Engineer: The target is a zinc-ribbon domain-containing protein from Ellagibacter isourolithinifaciens.

Target sequence: MLAGFNDLATTHPDIAAMWHPRMNKRLKPTSVQAISRKSVWWRGECGHVYQMAVRDRVRAKPGYCPYCSGRKRPERPIRLG

Starting nanobody, numbered sequentially: QVQLVESGGSLVQPGGSLRLSCAASGRTSSILVRGWFRQAPGKEREFVAAISVKYGITNYADSAKGRFTLSRDNTKNTVYLQMNSLKPDDTAVYYCAAPTLEYDRGRDRGDTYWGQGTQVTVSS

This is the structural model for those sequences.
Amino acid sequence: MLAGFNDLATTHPDIAAMWHPRMNKRLKPTSVQAISRKSVWWRGECGHVYQMAVRDRVRAKPGYCPYCSGRKRPERPIRLG
Amino acid sequence: QVQLVESGGSLVQPGGSLRLSCAASGRTSSILVRGWFRQAPGKEREFVAAISVKYGITNYADSAKGRFTLSRDNTKNTVYLQMNSLKPDDTAVYYCAAPTLEYDRGRDRGDTYWGQGTQVTVSS
């Protein structure tokens, strides 16, 4: 894996933009490939925060969110930050 | 099921310019990034530059910055590496490469498609 060539931030910058800025600790979009099975934290344009494997996020529709689709109900207020 | 073909390598004098081309064929819709690597005799293959095919975003190795420019023609599925101010240290076989979303036999690796390479020689 080579950052700047085959990492998620380079191959899928639109997906990388949904990477949660604070909840992924040392994992960055430059440290994984789009096929990675690692489950990481995302923040959709809707504002919801959720966990999802990188490869599954890449395969999902850009606007997909488990909370907006009704598959999950928030257990507490959805806040960023 | 993607083929990459490089062309444009030749012998040039120091300070000269050369434009390399990489044409892609096959199932090119799966190719999101195209890059250039190079390998000089006795050295490891090293990254030179990459371009996001859809977004046009470029990444350059330090050795290439300011001298090399990547561009693309998506209607021809071709990327170009314009190399200026060439130095003897730029002598190498230049390879076009494209990462894929398909698994290699592991769970954590995608394959990379490689071209056959084109020789660039910078000699006085």

Analyst: All structures and changes in binding here are computed, and none has been confirmed by measurement.

Engineer: The binder's Gly110, in CDR3, only grazes the target's Gln33 and Ile35. Tell me what glutamine in its place does to predicted affinity.

Analyst: It raises predicted affinity, so this candidate becomes the template. Gln110 packs against both residues and hydrogen-bonds to the backbone of the target's Asn6, probably filling space that glycine leaves empty. Elsewhere, the binder's Lys54 and Tyr55 gain polar contacts with the target's Asp14, while its Tyr103 loses a hydrogen bond to Arg55.

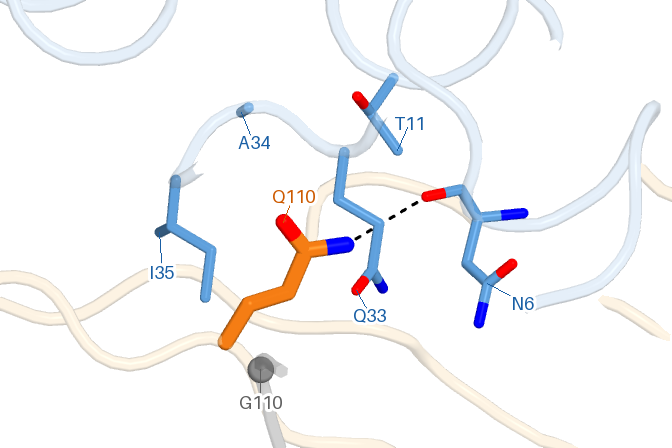
Glutamine in place of Gly110 near the target's Asn6, Gln33 and Ile35, with the old side chain gray, the new one orange and target residues blue. The close-ups each come from a single predicted structure, whose polar contacts are dashed; only those that persist from model to model count as bonds in the text.

Engineer: Next, in CDR3, glutamate replaces Asp108 and tyrosine replaces Asp111. Asp108 touches the target's Ile35 and forms a salt bridge with Arg59; Asp111 has no stable contact. Does the candidate gain or lose modelled affinity?

Analyst: It is predicted to lose a great deal, and the template stays. The complex cannot be placed reliably, so there are no new contacts to interpret, and neither substitution can be singled out.

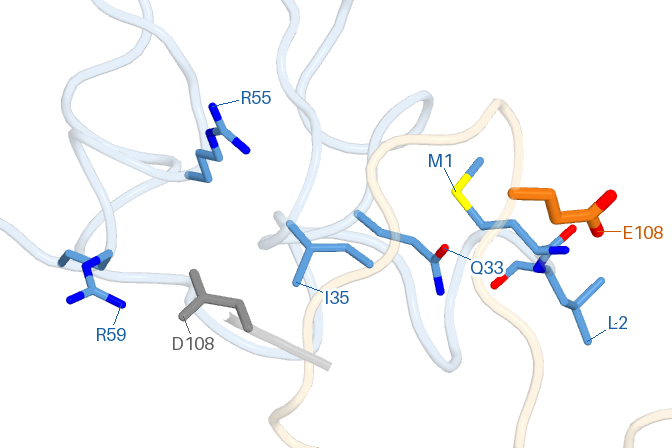
Glutamate in place of Asp108, overlaid on the earlier pose near the target's Ile35, Arg55 and Arg59.

Engineer: Take valine in place of Tyr55 in CDR2 and phenylalanine in place of Thr112 in CDR3. The tyrosine lies against the target's Pro13 and hydrogen-bonds to Asp14; the threonine touches Phe5. Is this expected to make the binder less effective?

Analyst: Yes, far less effective in the model, so both are dropped. Val55 keeps Pro13 but no longer reaches Asp14. Phe112 still touches Phe5, but the binder's Ala97 loses it. Either the shortened reach or crowding around Phe5 could be responsible.

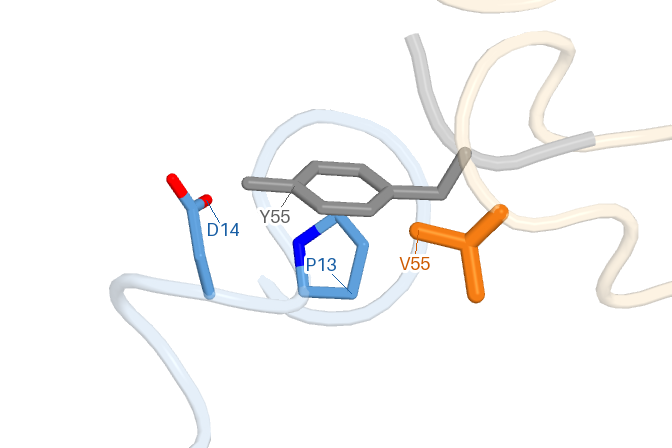
Valine in place of Tyr55, beside the target's Pro13 and Asp14.

Engineer: Is the nanobody predicted to bind better or worse with methionine in place of Arg34 in CDR1, plus glutamate in place of Asp108 again? Arg34 has no lasting target contact, and Asp108 still pairs with the target's Arg59.

Analyst: Better, by prediction, and both substitutions enter the template. Met34 makes no stable contact either. Glu108 keeps Ile35 and forms its salt bridge with the target's Arg55 instead, while the backbone of the binder's Gly106 bonds to Arg59. The longer acid may suit this arginine pair, though Met34 could contribute indirectly. The earlier loss now points toward Tyr111, or that particular combination.

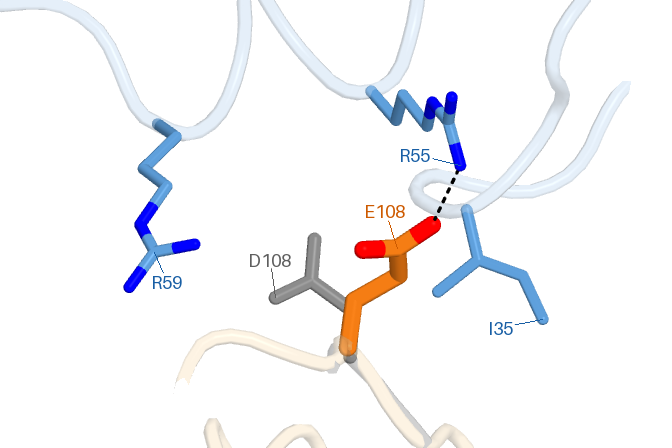
Glutamate in place of Asp108, with the target's Ile35, Arg55 and Arg59.

Engineer: Now asparagine replaces Ser52 in CDR2 and leucine replaces Gln110. The serine just brushes the target's Thr10; the glutamine touches Gln33 and Ile35 and bonds to Asn6. What happens to computed affinity?

Analyst: Computed affinity rises, and this is the new template. Asn52 hydrogen-bonds to the backbone of the target's Thr10 and Thr11 and rests against Pro13. Leu110 gives up the Asn6 bond but keeps the packing, which suggests that filling this space matters more than that bond. How the gain divides between them is unknown.

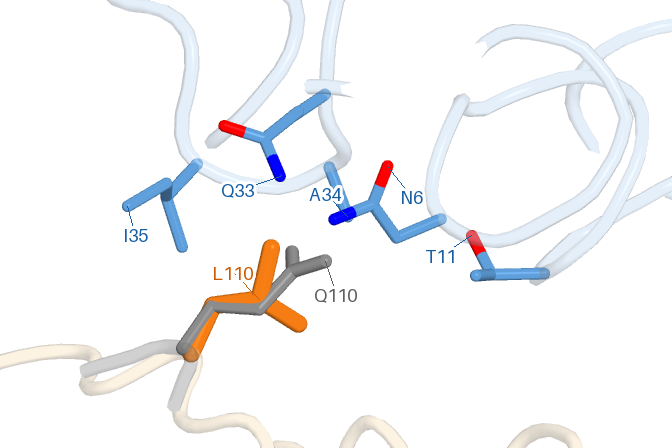
Leucine in place of Gln110, near the target's Asn6, Gln33 and Ile35.

Engineer: Consider glutamate in place of Gly35 in CDR1 and leucine in place of Tyr103 in CDR3. The glycine skims the target's Phe5, and the tyrosine lies against Arg59. Is predicted affinity gained or lost?

Analyst: The predicted loss is large, so neither is kept. No trustworthy arrangement of the complex emerges. Burying a charge beside Phe5 could be costly, as could removing the ring from Arg59, but these are only inferences.

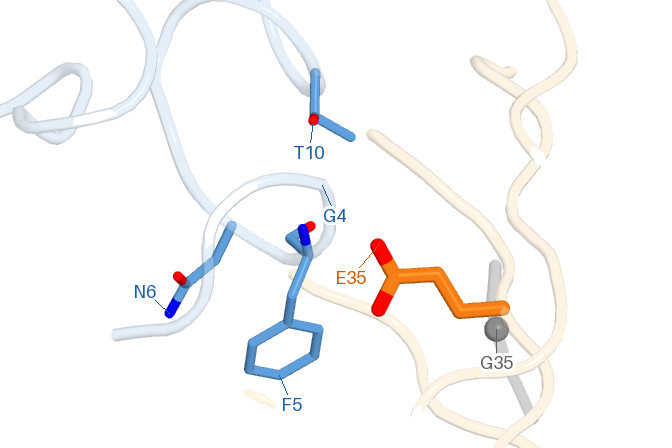
Glutamate in place of Gly35, near the target's Gly4, Phe5, Asn6 and Thr10.

Engineer: Does alanine alone in place of Gly35, at that same edge of Phe5, make the binder less effective in the model?

Analyst: No, it is expected to be about equally effective, and the template keeps glycine. Ala35 packs against the target's Phe5 while the binder's Val33 loses that contact, so the methyl group seems to trade one contact for another.

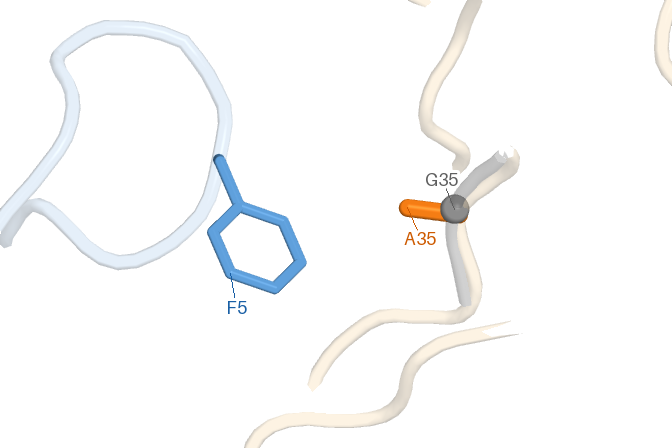
Alanine in place of Gly35, beside the target's Phe5.

Engineer: In CDR3, Pro99 touches the target's Phe5 and Asn6, and Thr112 touches Phe5. Is predicted binding better or worse with alanine in place of Pro99 and valine in place of Thr112?

Analyst: Neither; it is expected to be similar, and the template stands. Ala99 keeps Phe5 but loses Asn6, while Val112 touches both Phe5 and Leu2. Compact side chains appear able to line this hydrophobic patch in more than one way.

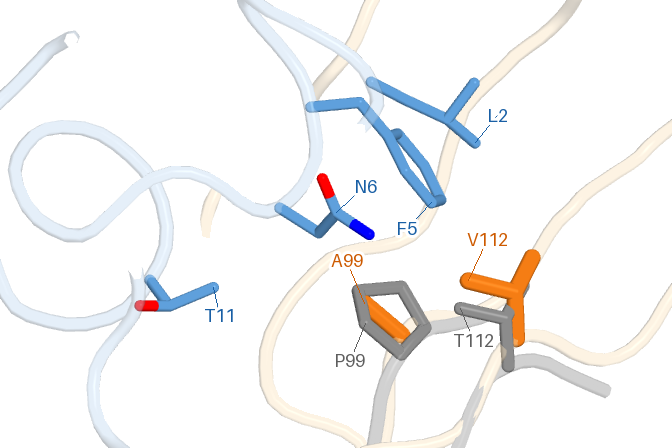
Valine in place of Thr112 and alanine in place of Pro99, with the target's Leu2, Phe5 and Asn6.

Engineer: Ala97 in CDR3 also touches the target's Phe5. Tell me what methionines in place of both Ala97 and Pro99 do to modelled affinity.

Analyst: They lower predicted affinity sharply and are discarded. Both methionines touch Phe5, and Met99 retains Asn6, but the binder's Thr112 loses Phe5. The contacts alone hardly explain so large a drop; long side chains may overfill the space around the ring.

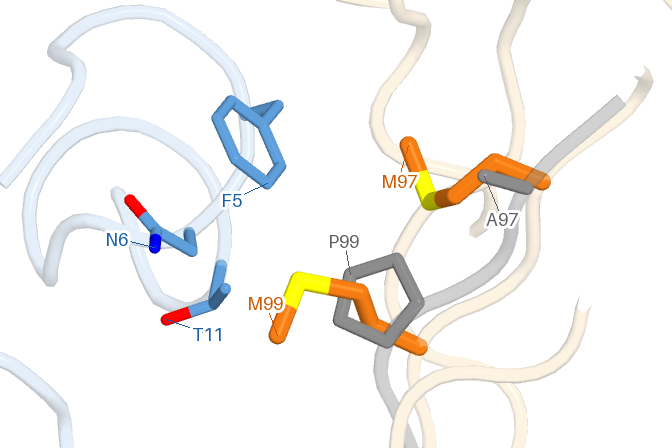
Methionines in place of Pro99 and Ala97, near the target's Phe5, Asn6 and Thr11.

Engineer: What about glutamine in place of Asn52, with valine in place of Thr112? Asn52 bonds to the target's backbone at Thr10 and Thr11, and Thr112 rests on Phe5. Gain or loss?

Analyst: Neither; modelled affinity is roughly conserved, so the template is unchanged. Gln52 loses the Thr10 bond but keeps the one to Thr11 and packs against Thr11 and Pro13. Val112 retains Phe5. Either amide seems able to engage this stretch of backbone.

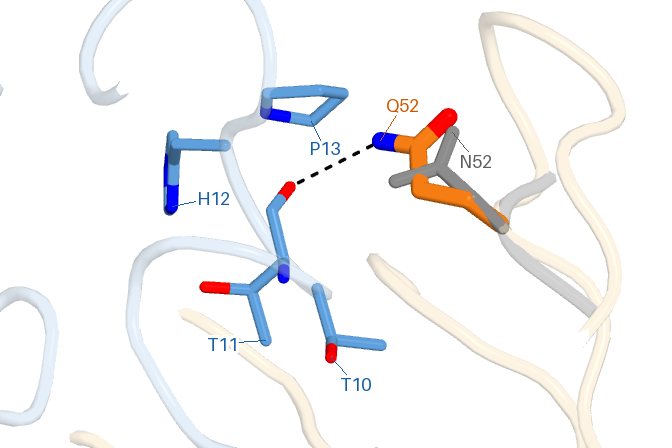
Glutamine in place of Asn52, beside the target's Thr10, Thr11 and Pro13.

Engineer: Tyr55 covers the target's Pro13 and Asp14 and bonds to the latter. Is histidine in its place expected to make the binder less effective?

Analyst: No, it is predicted to do about as well, though tyrosine stays. His55 touches both residues without the hydrogen bond. A ring spanning them may therefore matter more than the bond, which would also fit valine's shorter reach.

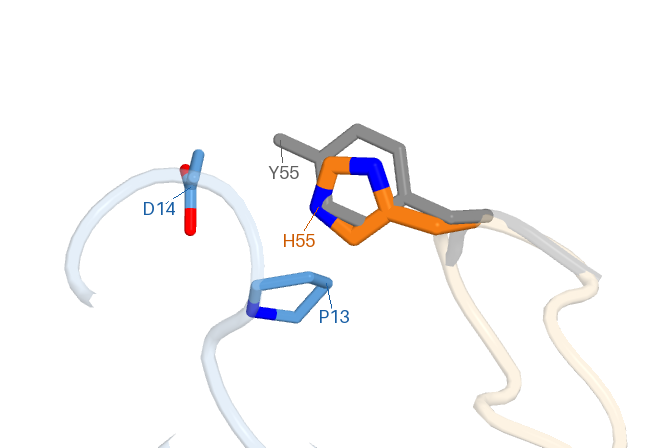
Histidine in place of Tyr55, with the target's Pro13 and Asp14.

Engineer: Leu32 in CDR1 sits against the target's Thr11 and His12, and the backbone of Gly106 in CDR3 bonds to Arg59. With isoleucine in place of Leu32 and alanine in place of Gly106, is the candidate predicted to bind better or worse?

Analyst: Much worse, according to the prediction, and neither carries forward. Ile32 keeps only Thr11, Ala106 loses Arg59, and the binder's Glu108 loses both Ile35 and its salt bridge to Arg55. Glycine may allow a loop shape that alanine disfavors, though the changed branching at position 32 could also hurt.

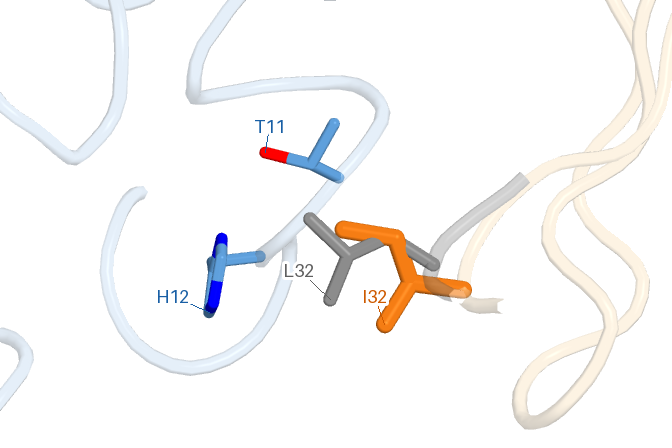
Isoleucine in place of Leu32, near the target's Thr11 and His12.

Engineer: Next come isoleucine in place of Gly35, next to the target's Phe5, and histidine in place of Asn59 in CDR2, which bonds to the backbone of the target's Gly4. What do they do to computed affinity?

Analyst: They lower it greatly in the model, so the template holds. His59 has no stable contact. Ile35 touches Phe5, but the binder's Val33 loses that ring, and its framework Phe47 loses both Phe5 and Leu2. Crowding is plausible given the other substitutions at position 35, but the missing Gly4 bond may share the blame.

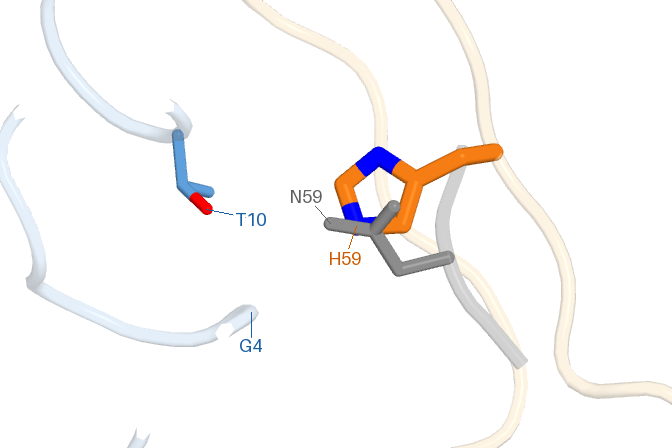
Histidine in place of Asn59, near the target's Gly4 and Thr10.

Engineer: With only proline in place of Leu32, which touches the target's Thr11 and His12, does the candidate gain or lose modelled affinity?

Analyst: It loses predicted affinity, and leucine stays. Like isoleucine, Pro32 keeps Thr11 but misses His12, and the binder's Gly106 also loses its bond to Arg59. Leucine's reach probably helps, although proline may also distort CDR1.

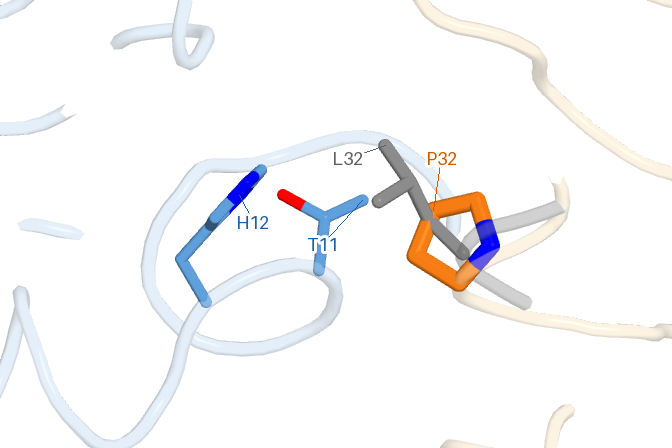
Proline in place of Leu32, beside the target's Thr11 and His12.

Engineer: Leu101 in CDR3 lightly brushes the target's His12, Ile35 and Val58, while Gly106 bonds to Arg59. Are methionine in place of Leu101 and alanine in place of Gly106 expected to make the binder less effective?

Analyst: Yes, less effective by prediction, so both are set aside. Met101 packs against His12, but the binder's Leu32 loses His12 and Thr11, perhaps displaced. As in the other Ala106 candidate, both position 106 and Tyr103 lose Arg59. That repetition casts suspicion on alanine without isolating it.

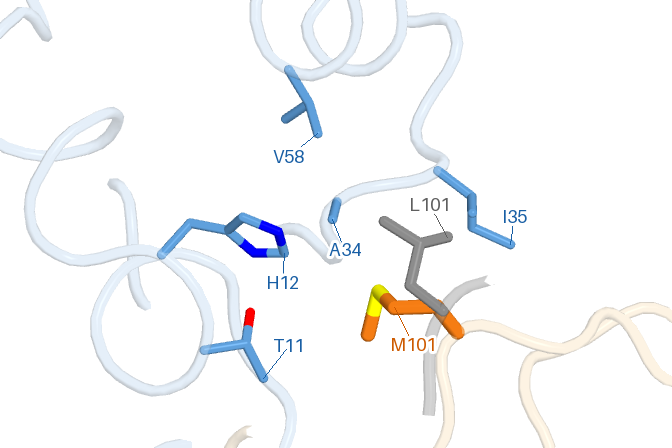
Methionine in place of Leu101, near the target's His12, Ile35 and Val58.

Engineer: Suppose serine returns in place of Asn52 and tyrosine replaces Glu108. Asn52 bonds to the target's Thr10 and Thr11; Glu108 touches Ile35 and pairs with Arg55. Better or worse?

Analyst: Far worse, the model indicates, and the template remains. Ser52 merely grazes Thr10. Tyr108 leans on the target's Arg59 with no salt bridge, and the binder's Tyr103 and Gly106 both lose that arginine. Giving up polar anchors in two separate regions probably explains the drop.

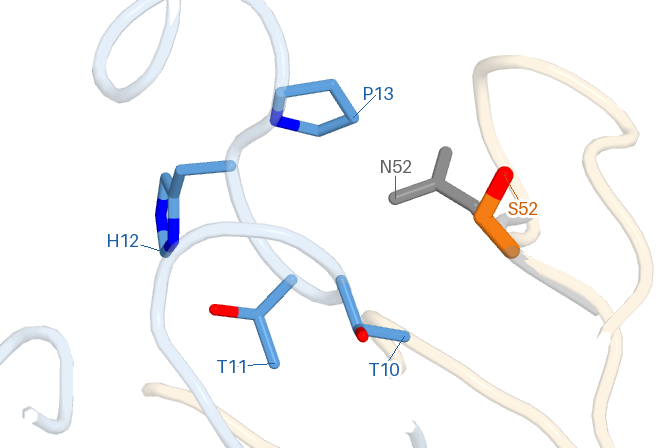
Serine in place of Asn52, near the target's Thr10, Thr11 and Pro13.

Engineer: Which design is best overall?

Analyst: The template carrying Met34, Asn52, Glu108 and Leu110. It is predicted to bind far better than the starting nanobody, and its modelled interface is confident.

Its sequence: QVQLVESGGSLVQPGGSLRLSCAASGRTSSILVMGWFRQAPGKEREFVAAINVKYGITNYADSAKGRFTLSRDNTKNTVYLQMNSLKPDDTAVYYCAAPTLEYDRGRERLDTYWGQGTQVTVSS

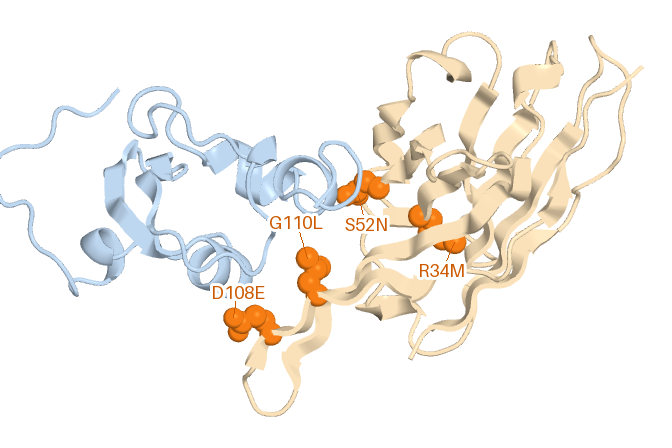
The final complex, with the target pale blue, the binder pale orange and side chains that differ from the start as orange spheres.

Engineer: What does this target want from a binder?

Analyst: The predictions favor a snug, largely hydrophobic lining around the target's Phe5 and Leu2, supplied by the binder's Val33, Phe37, Phe47, Ala97, Pro99 and Thr112, with Asn59 bonding to the neighboring Gly4 backbone. Position 35 appears to suit glycine or alanine, and 112 threonine or valine.

Along the target's Thr10 to Asp14, they favor leucine at binder position 32, an amide at 52 for backbone hydrogen bonds, and a ring at 55. Against the target's Gln33 and Ile35, position 110 benefits from a side chain that fills the space, such as leucine. The target's Arg55 and Arg59 are best met by glutamate at 108, tyrosine at 103 and glycine at 106.

They disfavor proline at 32. From paired substitutions, and so less certainly, they also argue against bulk or charge crowded around Phe5, tyrosine at 111, and changes that pull CDR3 away from the target's arginines.